# Designing a minibinder against the basic edge of a synthetase subunit

## The site and the starting interface

An arginine gives this site its character. It lies on a β-strand of the target, with further basic residues in the loops nearby, while methionine, phenylalanine and leucine side chains supply a greasy surface alongside. A binder therefore had to answer positive charge and hydrophobic surface at once. The target was the alpha subunit of phenylalanyl-tRNA synthetase from Flavobacteriaceae, possibly a single domain of it; the enzyme attaches phenylalanine to its tRNA.

Target sequence: MKKDIEIPKSEGVYIAIVLEYNTEFEFDDWNAYLINDLDTDLEMVFVVTEGYDADRRTSKIRHAMPIVPKKSYAKVELMMEDVFTLNNKFSVSYFAESKLYDKKYIFRQNTINKKALRDIPHMESKGILMK

The starting binder was a minibinder of 65 residues.

Starting design: QRYEIDGILSQAEALEIIMEKLEGADKDKPVYFRFKDEDGETYYLKVEWNKDYNQWFPEEEEELQ

Backbone model:
């Protein structure tokens, strides 16, 4: 039952879709990352990913991360390019300073592409950032 | 230590219950949760206390035994 949950606005926590060179297979991969730009650790972090458009939804994938250190990042999942034609939603929950935060990040259809690459906080590789 | 969280829950609602149960849990043993998400899909979580971090560490499970 929903009641009495105080969920303050999430700030300083982002999702990025990052283009990285895979040295093992010698090609580029797109990977989703959670970015912690705060001065405090994130704890009990959960990220649920799903894709959708007007007609379809993919299965949900759940990720649990014990800790994402301050001013750092954690990999969520590899993203196959065939999902870029969908809207890609990341539902993120975490504790920071003993408070629960919950935020959804949506990468709209066809917005993940090389033309939109930019610098990503705390990372050397470039990507698409959603704040 | 095993908990079944009944009902269809949002991620935030599930987390609140999980943390409540962990408050009283024995830190020397894993804690297992089974819950259903907003779409009715069943998920399993194993949570263990990590002494180095002084914190509960969650891990997604395919199915609990």
């Amino acid at each position: 039952m929903k009641k009495d949950i105080e969920i303050p606005k999430s700030e300083g926590v982002y999702i990025a879709i990052v283009l990285e060179y895979n040295t093992e297979f010698e090609f580029d991969d797109w990977n989703a990352y959670l970015i912690n730009d705060l001065d405090t650790d994130l704890e009990m972090v959960f990220v649920v990913t799903e894709g959708y458009d007007a007609d379809r939804r993919t299965s949900k994938i759940r990720h649990a991360m014990p800790i994402v250190p301050k001013k750092s990042y954690a990999k969520v999942e590899l993203m196959m390019e065939d999902v870029f034609t969908l809207n890609n939603k990341f539902s993120v929950s975490y504790f920071a300073e003993s408070k629960l935060y919950d935020k959804k990040y949506i990468f709209r259809q066809n917005t993940i592409n090389k033309k939109a690459l930019r610098d990503i906080p705390h990372m050397e590789s470039k990507g698409i950032l959603m704040k | 230590q095993r908990y079944e969280i009944d009902g269809i829950l949002s991620q935030a609602e599930a987390l609140e219950i999980i943390m409540e149960k962990l408050e009283g849990a024995d830190k020397d043993k894993p804690v297992y949760f089974r819950f259903k998400d907003e779409d009715g899909e069943t998920y399993y979580l194993k949570v263990e206390w990590n002494k180095d971090y002084n914190q509960w560490f969650p891990e997604e499970e395919e199915e609990l035994q």

The arginine is R62 of the target. In the starting model, binder residues D37 and E60 lay against it, and D39 paired with target K60. Helix 1 of the binder placed L15 and M19 among target M44, F46, F95 and L100, while strand 4 covered target P66 and I67. All effects on binding reported here are predictions, obtained by scoring interfaces that a model had generated; nothing was measured.

## Helix 1 and strand 4 at the edges of the site

On the matter of E13->M + F57->M, predicted binding suffered badly, and the best design so far was kept. Binder E13, on helix 1, had only grazed target I5, whereas F57, on strand 4, had covered target P66 and I67. The model gave no reliable placement for the mutant. Loss of the aromatic ring at 57 may have contributed, but the pair does not separate the two mutations.

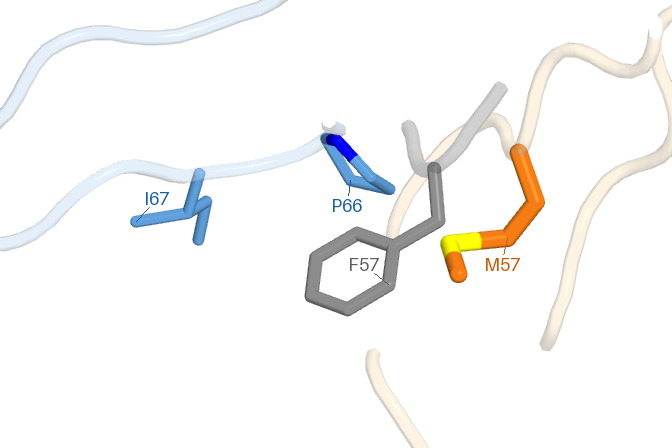
Close-up of F57->M, with the old side chain in gray, the new one in orange and target residues P66 and I67 in blue. Only one of the repeated predictions is pictured each time, with dashes for its possible hydrogen bonds; the text counts only contacts that most of the models share.

In the Q11->R + D37->A mutant, recognition of the target was predicted to be far poorer than in the best design so far, which stood. Binder Q11, on helix 1, had hydrogen-bonded to S93 and to the backbone of F46 and S91 on the target; D37, on strand 2, had formed a salt bridge with target R62. No dependable pose replaced these contacts. Both mutations made the binder more positive, which probably suited a basic site poorly.

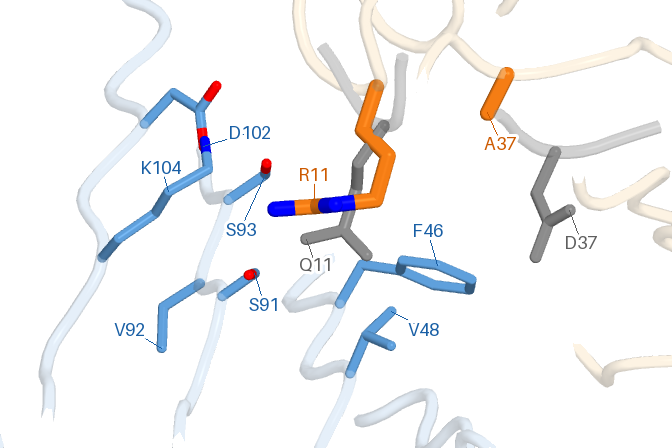
Close-up of Q11->R + D37->A, with target residues including F46, S91, S93 and D102.

With Q55->K, the predicted affinity of the binder for the target rose, and the mutation was carried forward. Q55, on strand 4, had hydrogen-bonded to target E43. K55 exchanged that bond for a salt bridge with E43 and also reached target I67. As this mutation was made alone, the gain belongs to it, and the likely reason is the pairing of opposite charges.

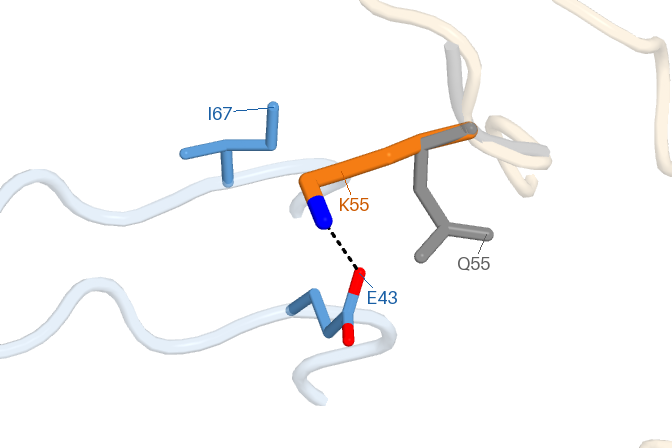
Close-up of Q55->K, with target residues E43 and I67.

The W56->Y mutant was scored against the best design so far, now carrying K55. Its binding was judged far worse, again as a prediction, and W56 was retained. This strand 4 tryptophan had made only slight contact with target M44, and the mutant yielded no trustworthy pose. So little contact does not explain so large a loss; the tryptophan may matter more within the binder than at the interface.

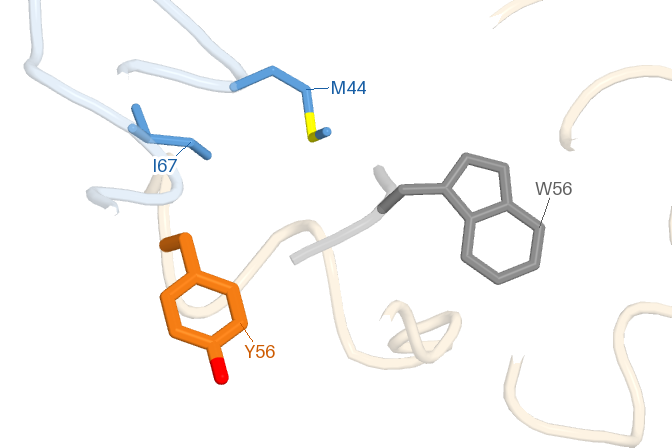
Close-up of W56->Y, laid onto the pose of the earlier design, with target residues M44 and I67.

## The basic patch and the length of helix 1

Versus the best design so far, E13->A + D37->E was predicted to bind worse, and neither mutation was kept. E13 had rested against target K3, while A13 made only slight contact with I5. D37 had bridged both K60 and R62 on the target; E37 held R62 alone. Binder Q11 also lost its contacts with target F46 and its hydrogen bond to the backbone of S91. The longer acid preserved the charge but not both partners, a plausible part of the cost, although the pair leaves the shares unresolved.

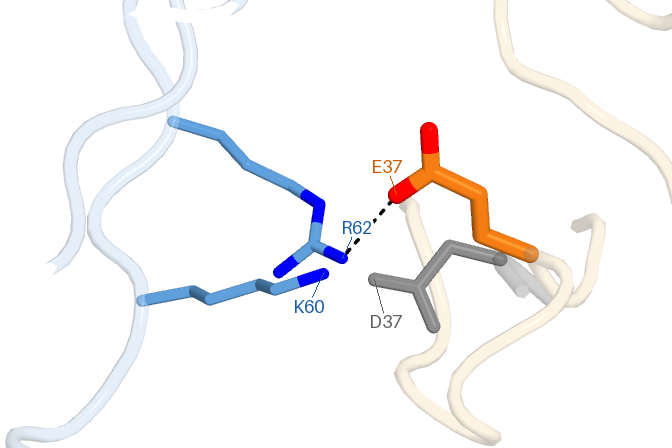
Close-up of D37->E, with target residues K60 and R62.

On the matter of E13->Q + Y43->F, predicted binding was essentially unaffected, and the best design so far remained in place. Q13 gave up the contact with target K3 for a faint one with I5. On strand 3, F43 still lay against target R62 as Y43 had. The hydroxyl of Y43 therefore seemed to add little here, provided that the two mutations were not cancelling each other.

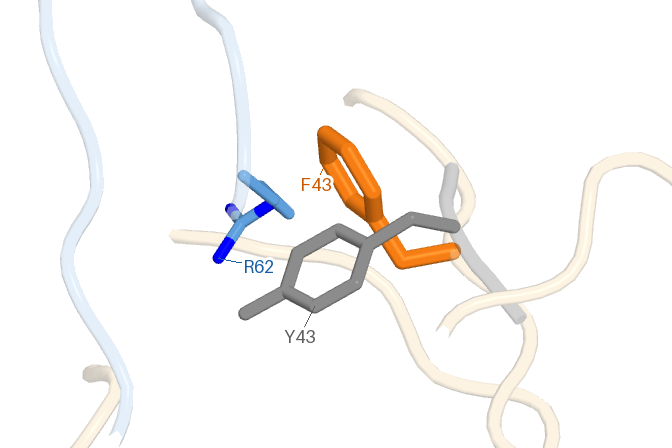
Close-up of Y43->F, with target residue R62.

In the I17->T + L22->A mutant, recognition of the target was predicted to be about equal to that of the best design so far, which was not replaced. On helix 1, I17 had no lasting contact with the target and L22 only brushed M44; their replacements had none. Nearby, A12 gained contact with target L100 and E13 with I5. The small effect was consistent with two positions largely outside the interface.

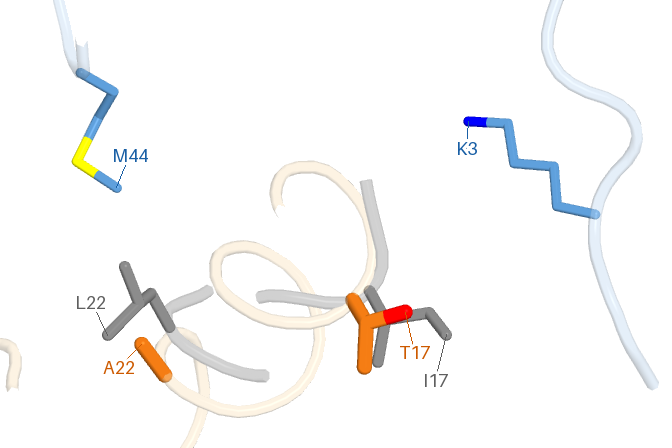
Close-up of I17->T + L22->A, with target residues K3 and M44.

With A14->L + Y53->G, the predicted affinity of the binder for the target fell sharply, and both original residues stayed. A14, on helix 1, had no stable contact with the target, but Y53, in a loop, had covered I67. The mutant had no convincing pose. Glycine has no side chain with which to cover I67, a likely handicap, yet the bulkier L14 could equally have done harm.

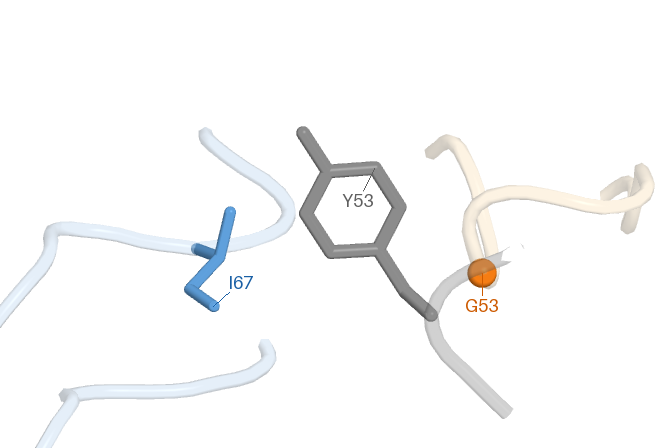
Close-up of Y53->G, with target residue I67.

The A12->D + I17->V mutant was scored against the best design so far. Its predicted binding was judged far worse, and neither mutation was adopted. A12, on helix 1, had touched target D102; I17 had no firm contact. The mutant's pose could not be trusted. An acid at position 12 would probably have been repelled by D102, though I17->V was not tested separately.

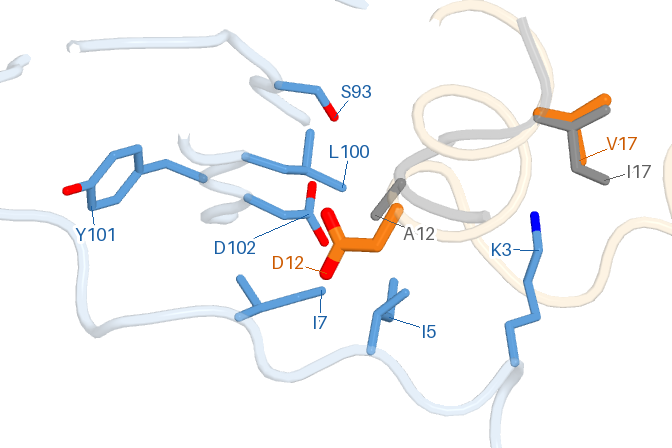
Close-up of A12->D + I17->V, laid onto the pose of the earlier design, with target residues including I5, S93, L100 and D102.

## Strand 4 and helix 1 around M44

Versus the best design so far, P58->L + E59->S was predicted to bind better, and both mutations were carried forward. On strand 4, P58 had touched M44, F46, A64 and P66 of the target; L58 kept all but P66. E59 had made no steady contact, and S59 only skimmed A64. Elsewhere, E13 formed a salt bridge with target K2 and Y43 reached F46, while L15 lost M44 and F46. Leucine evidently suited this hydrophobic surface, but its share of the gain was not isolated from that of S59.

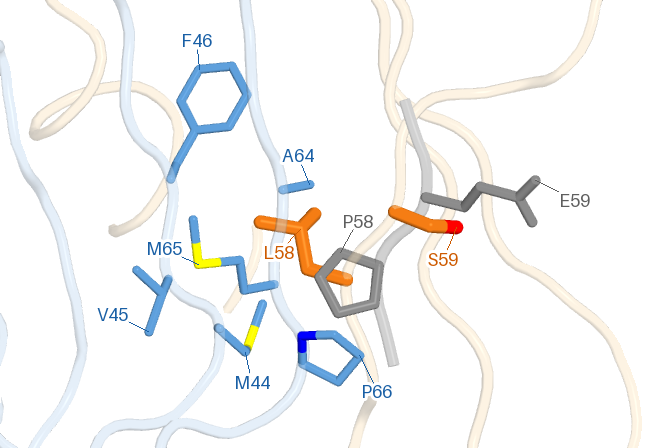
Close-up of P58->L + E59->S, with target residues including M44, F46, A64 and P66.

On the matter of E16->L + I18->W, predicted binding suffered severely, and the mutant was set aside. Both positions lie on helix 1. L16 still touched target I5, as E16 had, whereas W18 lost the slight contact that I18 had made with M44. A12 gained L100, and the salt bridge between binder E13 and target K2 disappeared. These modest changes do not account for the size of the drop.

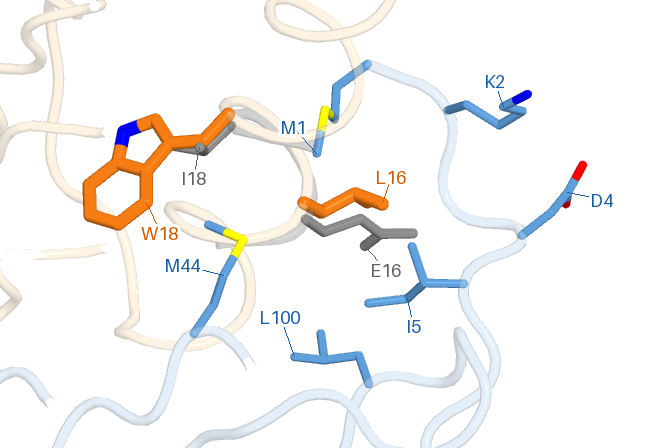
Close-up of E16->L + I18->W, with target residues including K2, I5, M44 and L100.

In the M19->K + Y43->F mutant, recognition of the target was predicted to be improved over the best design so far, and both mutations were carried forward. M19, on helix 1, had covered target M44 and F95; K19 kept F95 and added a hydrogen bond to the backbone of S98. F43 retained F46 and R62 but lost V48. Binder I18 now met M44 and L15 met F46, although the bridge from E13 to K2 was lost. The new polar contact of K19 may have helped, but the pair does not prove it.

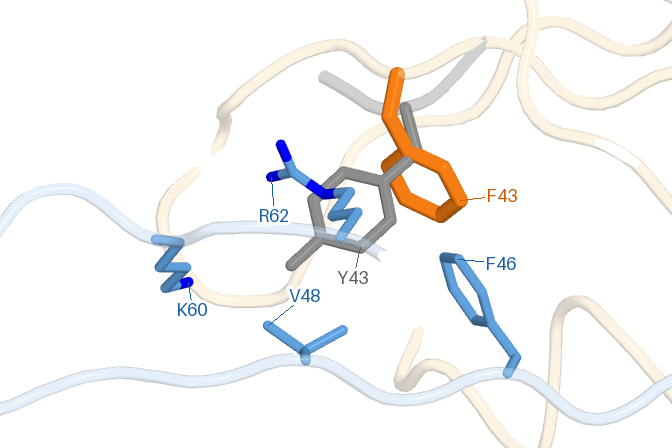
Close-up of Y43->F, with target residues F46, V48, K60 and R62.

## Strand 3 at R62 and the surface around F46

With E41->Q + F43->L, the predicted affinity of the binder for the target fell steeply, so E41 and F43 were retained. On strand 3, E41 had formed a salt bridge with target R62; Q41 only grazed it. L43 still touched F46 and R62, as F43 had. Loss of the negative charge opposite R62 was the clearest change and a probable factor, but loss of the aromatic ring could not be excluded.

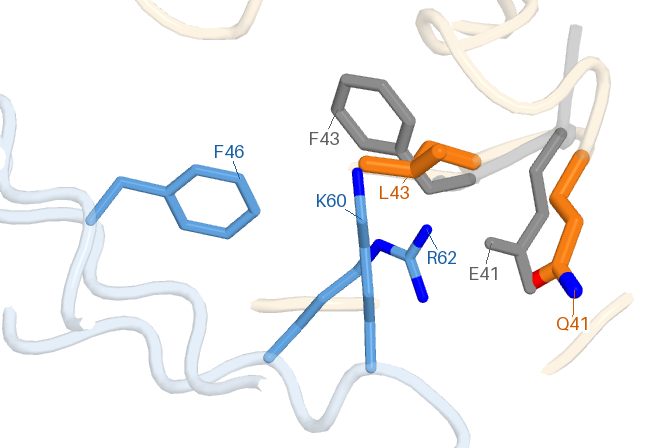
Close-up of E41->Q + F43->L, with target residues F46, K60 and R62.

The E16->L + L58->F mutant was scored against the best design so far. Its predicted binding was judged far worse, and it was not adopted. L16 contacted target I5, F95 and L100 more firmly than E16 had. F58 kept M44 and A64 and added V45 and F46. Binder L15, however, lost F46. More hydrophobic contact thus accompanied a much poorer prediction, which the contacts do not explain.

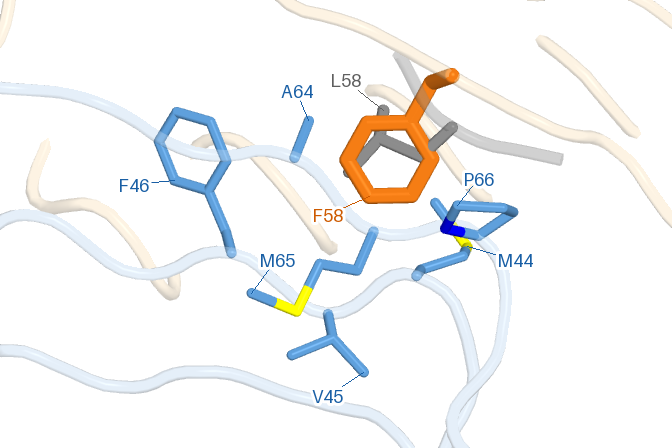
Close-up of L58->F, with target residues including M44, V45, F46 and A64.

Versus the best design so far, F43->Y + E61->I was predicted to bind better, and both mutations were carried forward. Y43, restored to the residue of the starting design, touched target F46 and R62 just as F43 had. Neither E61 nor I61, in a loop, made steady contact with the target. The listed contacts were unchanged, so the source of the gain remained open.

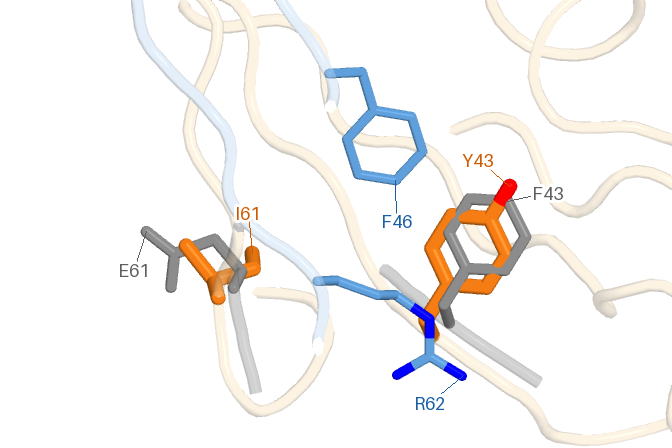
Close-up of F43->Y + E61->I, with target residues F46 and R62.

On the matter of Q11->V + K19->R, predicted binding was largely unaffected, and Q11 and K19 stayed. V11 kept only F46 and lost the hydrogen bonds of Q11 to S93 and to the backbone of F46 and S91. R19 reproduced the contacts of K19 with F95 and the backbone of S98, as its similar charge would suggest. The backbone of binder T42 gained a hydrogen bond to R62, while D37 lost its salt bridge there. These exchanges may have offset one another.

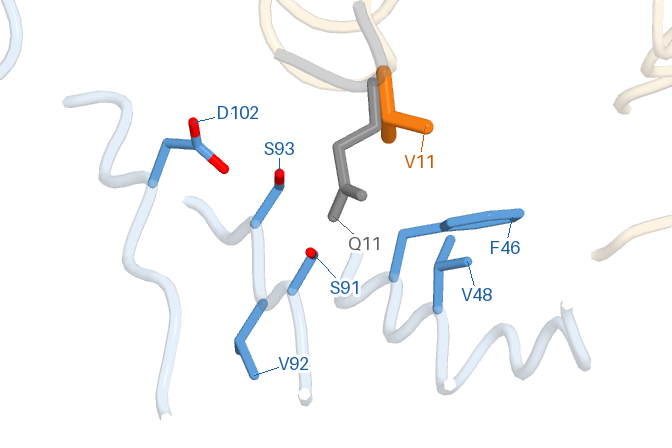
Close-up of Q11->V, with target residues including F46, S91, S93 and D102.

## The resulting interface and what the site asks of a binder

The overall best was the design carrying M19->K, Q55->K, P58->L, E59->S and E61->I, with tyrosine at position 43. It was predicted to bind far better than the starting design.

Final design: QRYEIDGILSQAEALEIIKEKLEGADKDKPVYFRFKDEDGETYYLKVEWNKDYNKWFLSEIEELQ

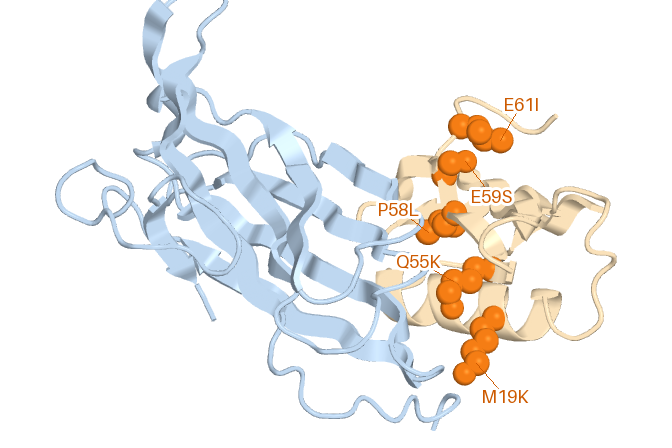
The whole final complex, with the target in pale blue, the binder in pale orange and side chains that differ from the start as orange spheres.

The predictions favored acidic binder residues towards target R57, K60 and R62. D37, D39, E41 and E60 filled that role, and the mutants that neutralized D37 or E41 fared much worse, though always alongside a second mutation. Aspartate looked preferable to glutamate at 37, with the same reservation. Opposite target E43 the demand was reversed: lysine at 55 was favored, and this is the firmest lesson because it was tested alone.

Around M44, F46 and A64, the predictions favored a hydrophobic side chain of moderate size, such as L58. Phenylalanine there coincided with a large loss, but together with E16->L. Leucine at 16 appeared in two poor mutants and is best avoided provisionally. Aromatic residues were favored at 57 and 53, over P66 and I67, and at 43, beside F46 and R62, where tyrosine and phenylalanine both served.

On helix 1, position 19 appeared to want a long, positively charged side chain that could cover F95 and bond to the backbone of S98. Position 12, near D102, should stay small and uncharged. Q11 made many polar contacts, yet valine was tolerated in its one, paired test; arginine was not, also in a pair. W56 should be kept, although its contacts do not show why. Positions 17 and 22, largely clear of the target, seemed to offer more freedom, but little to gain.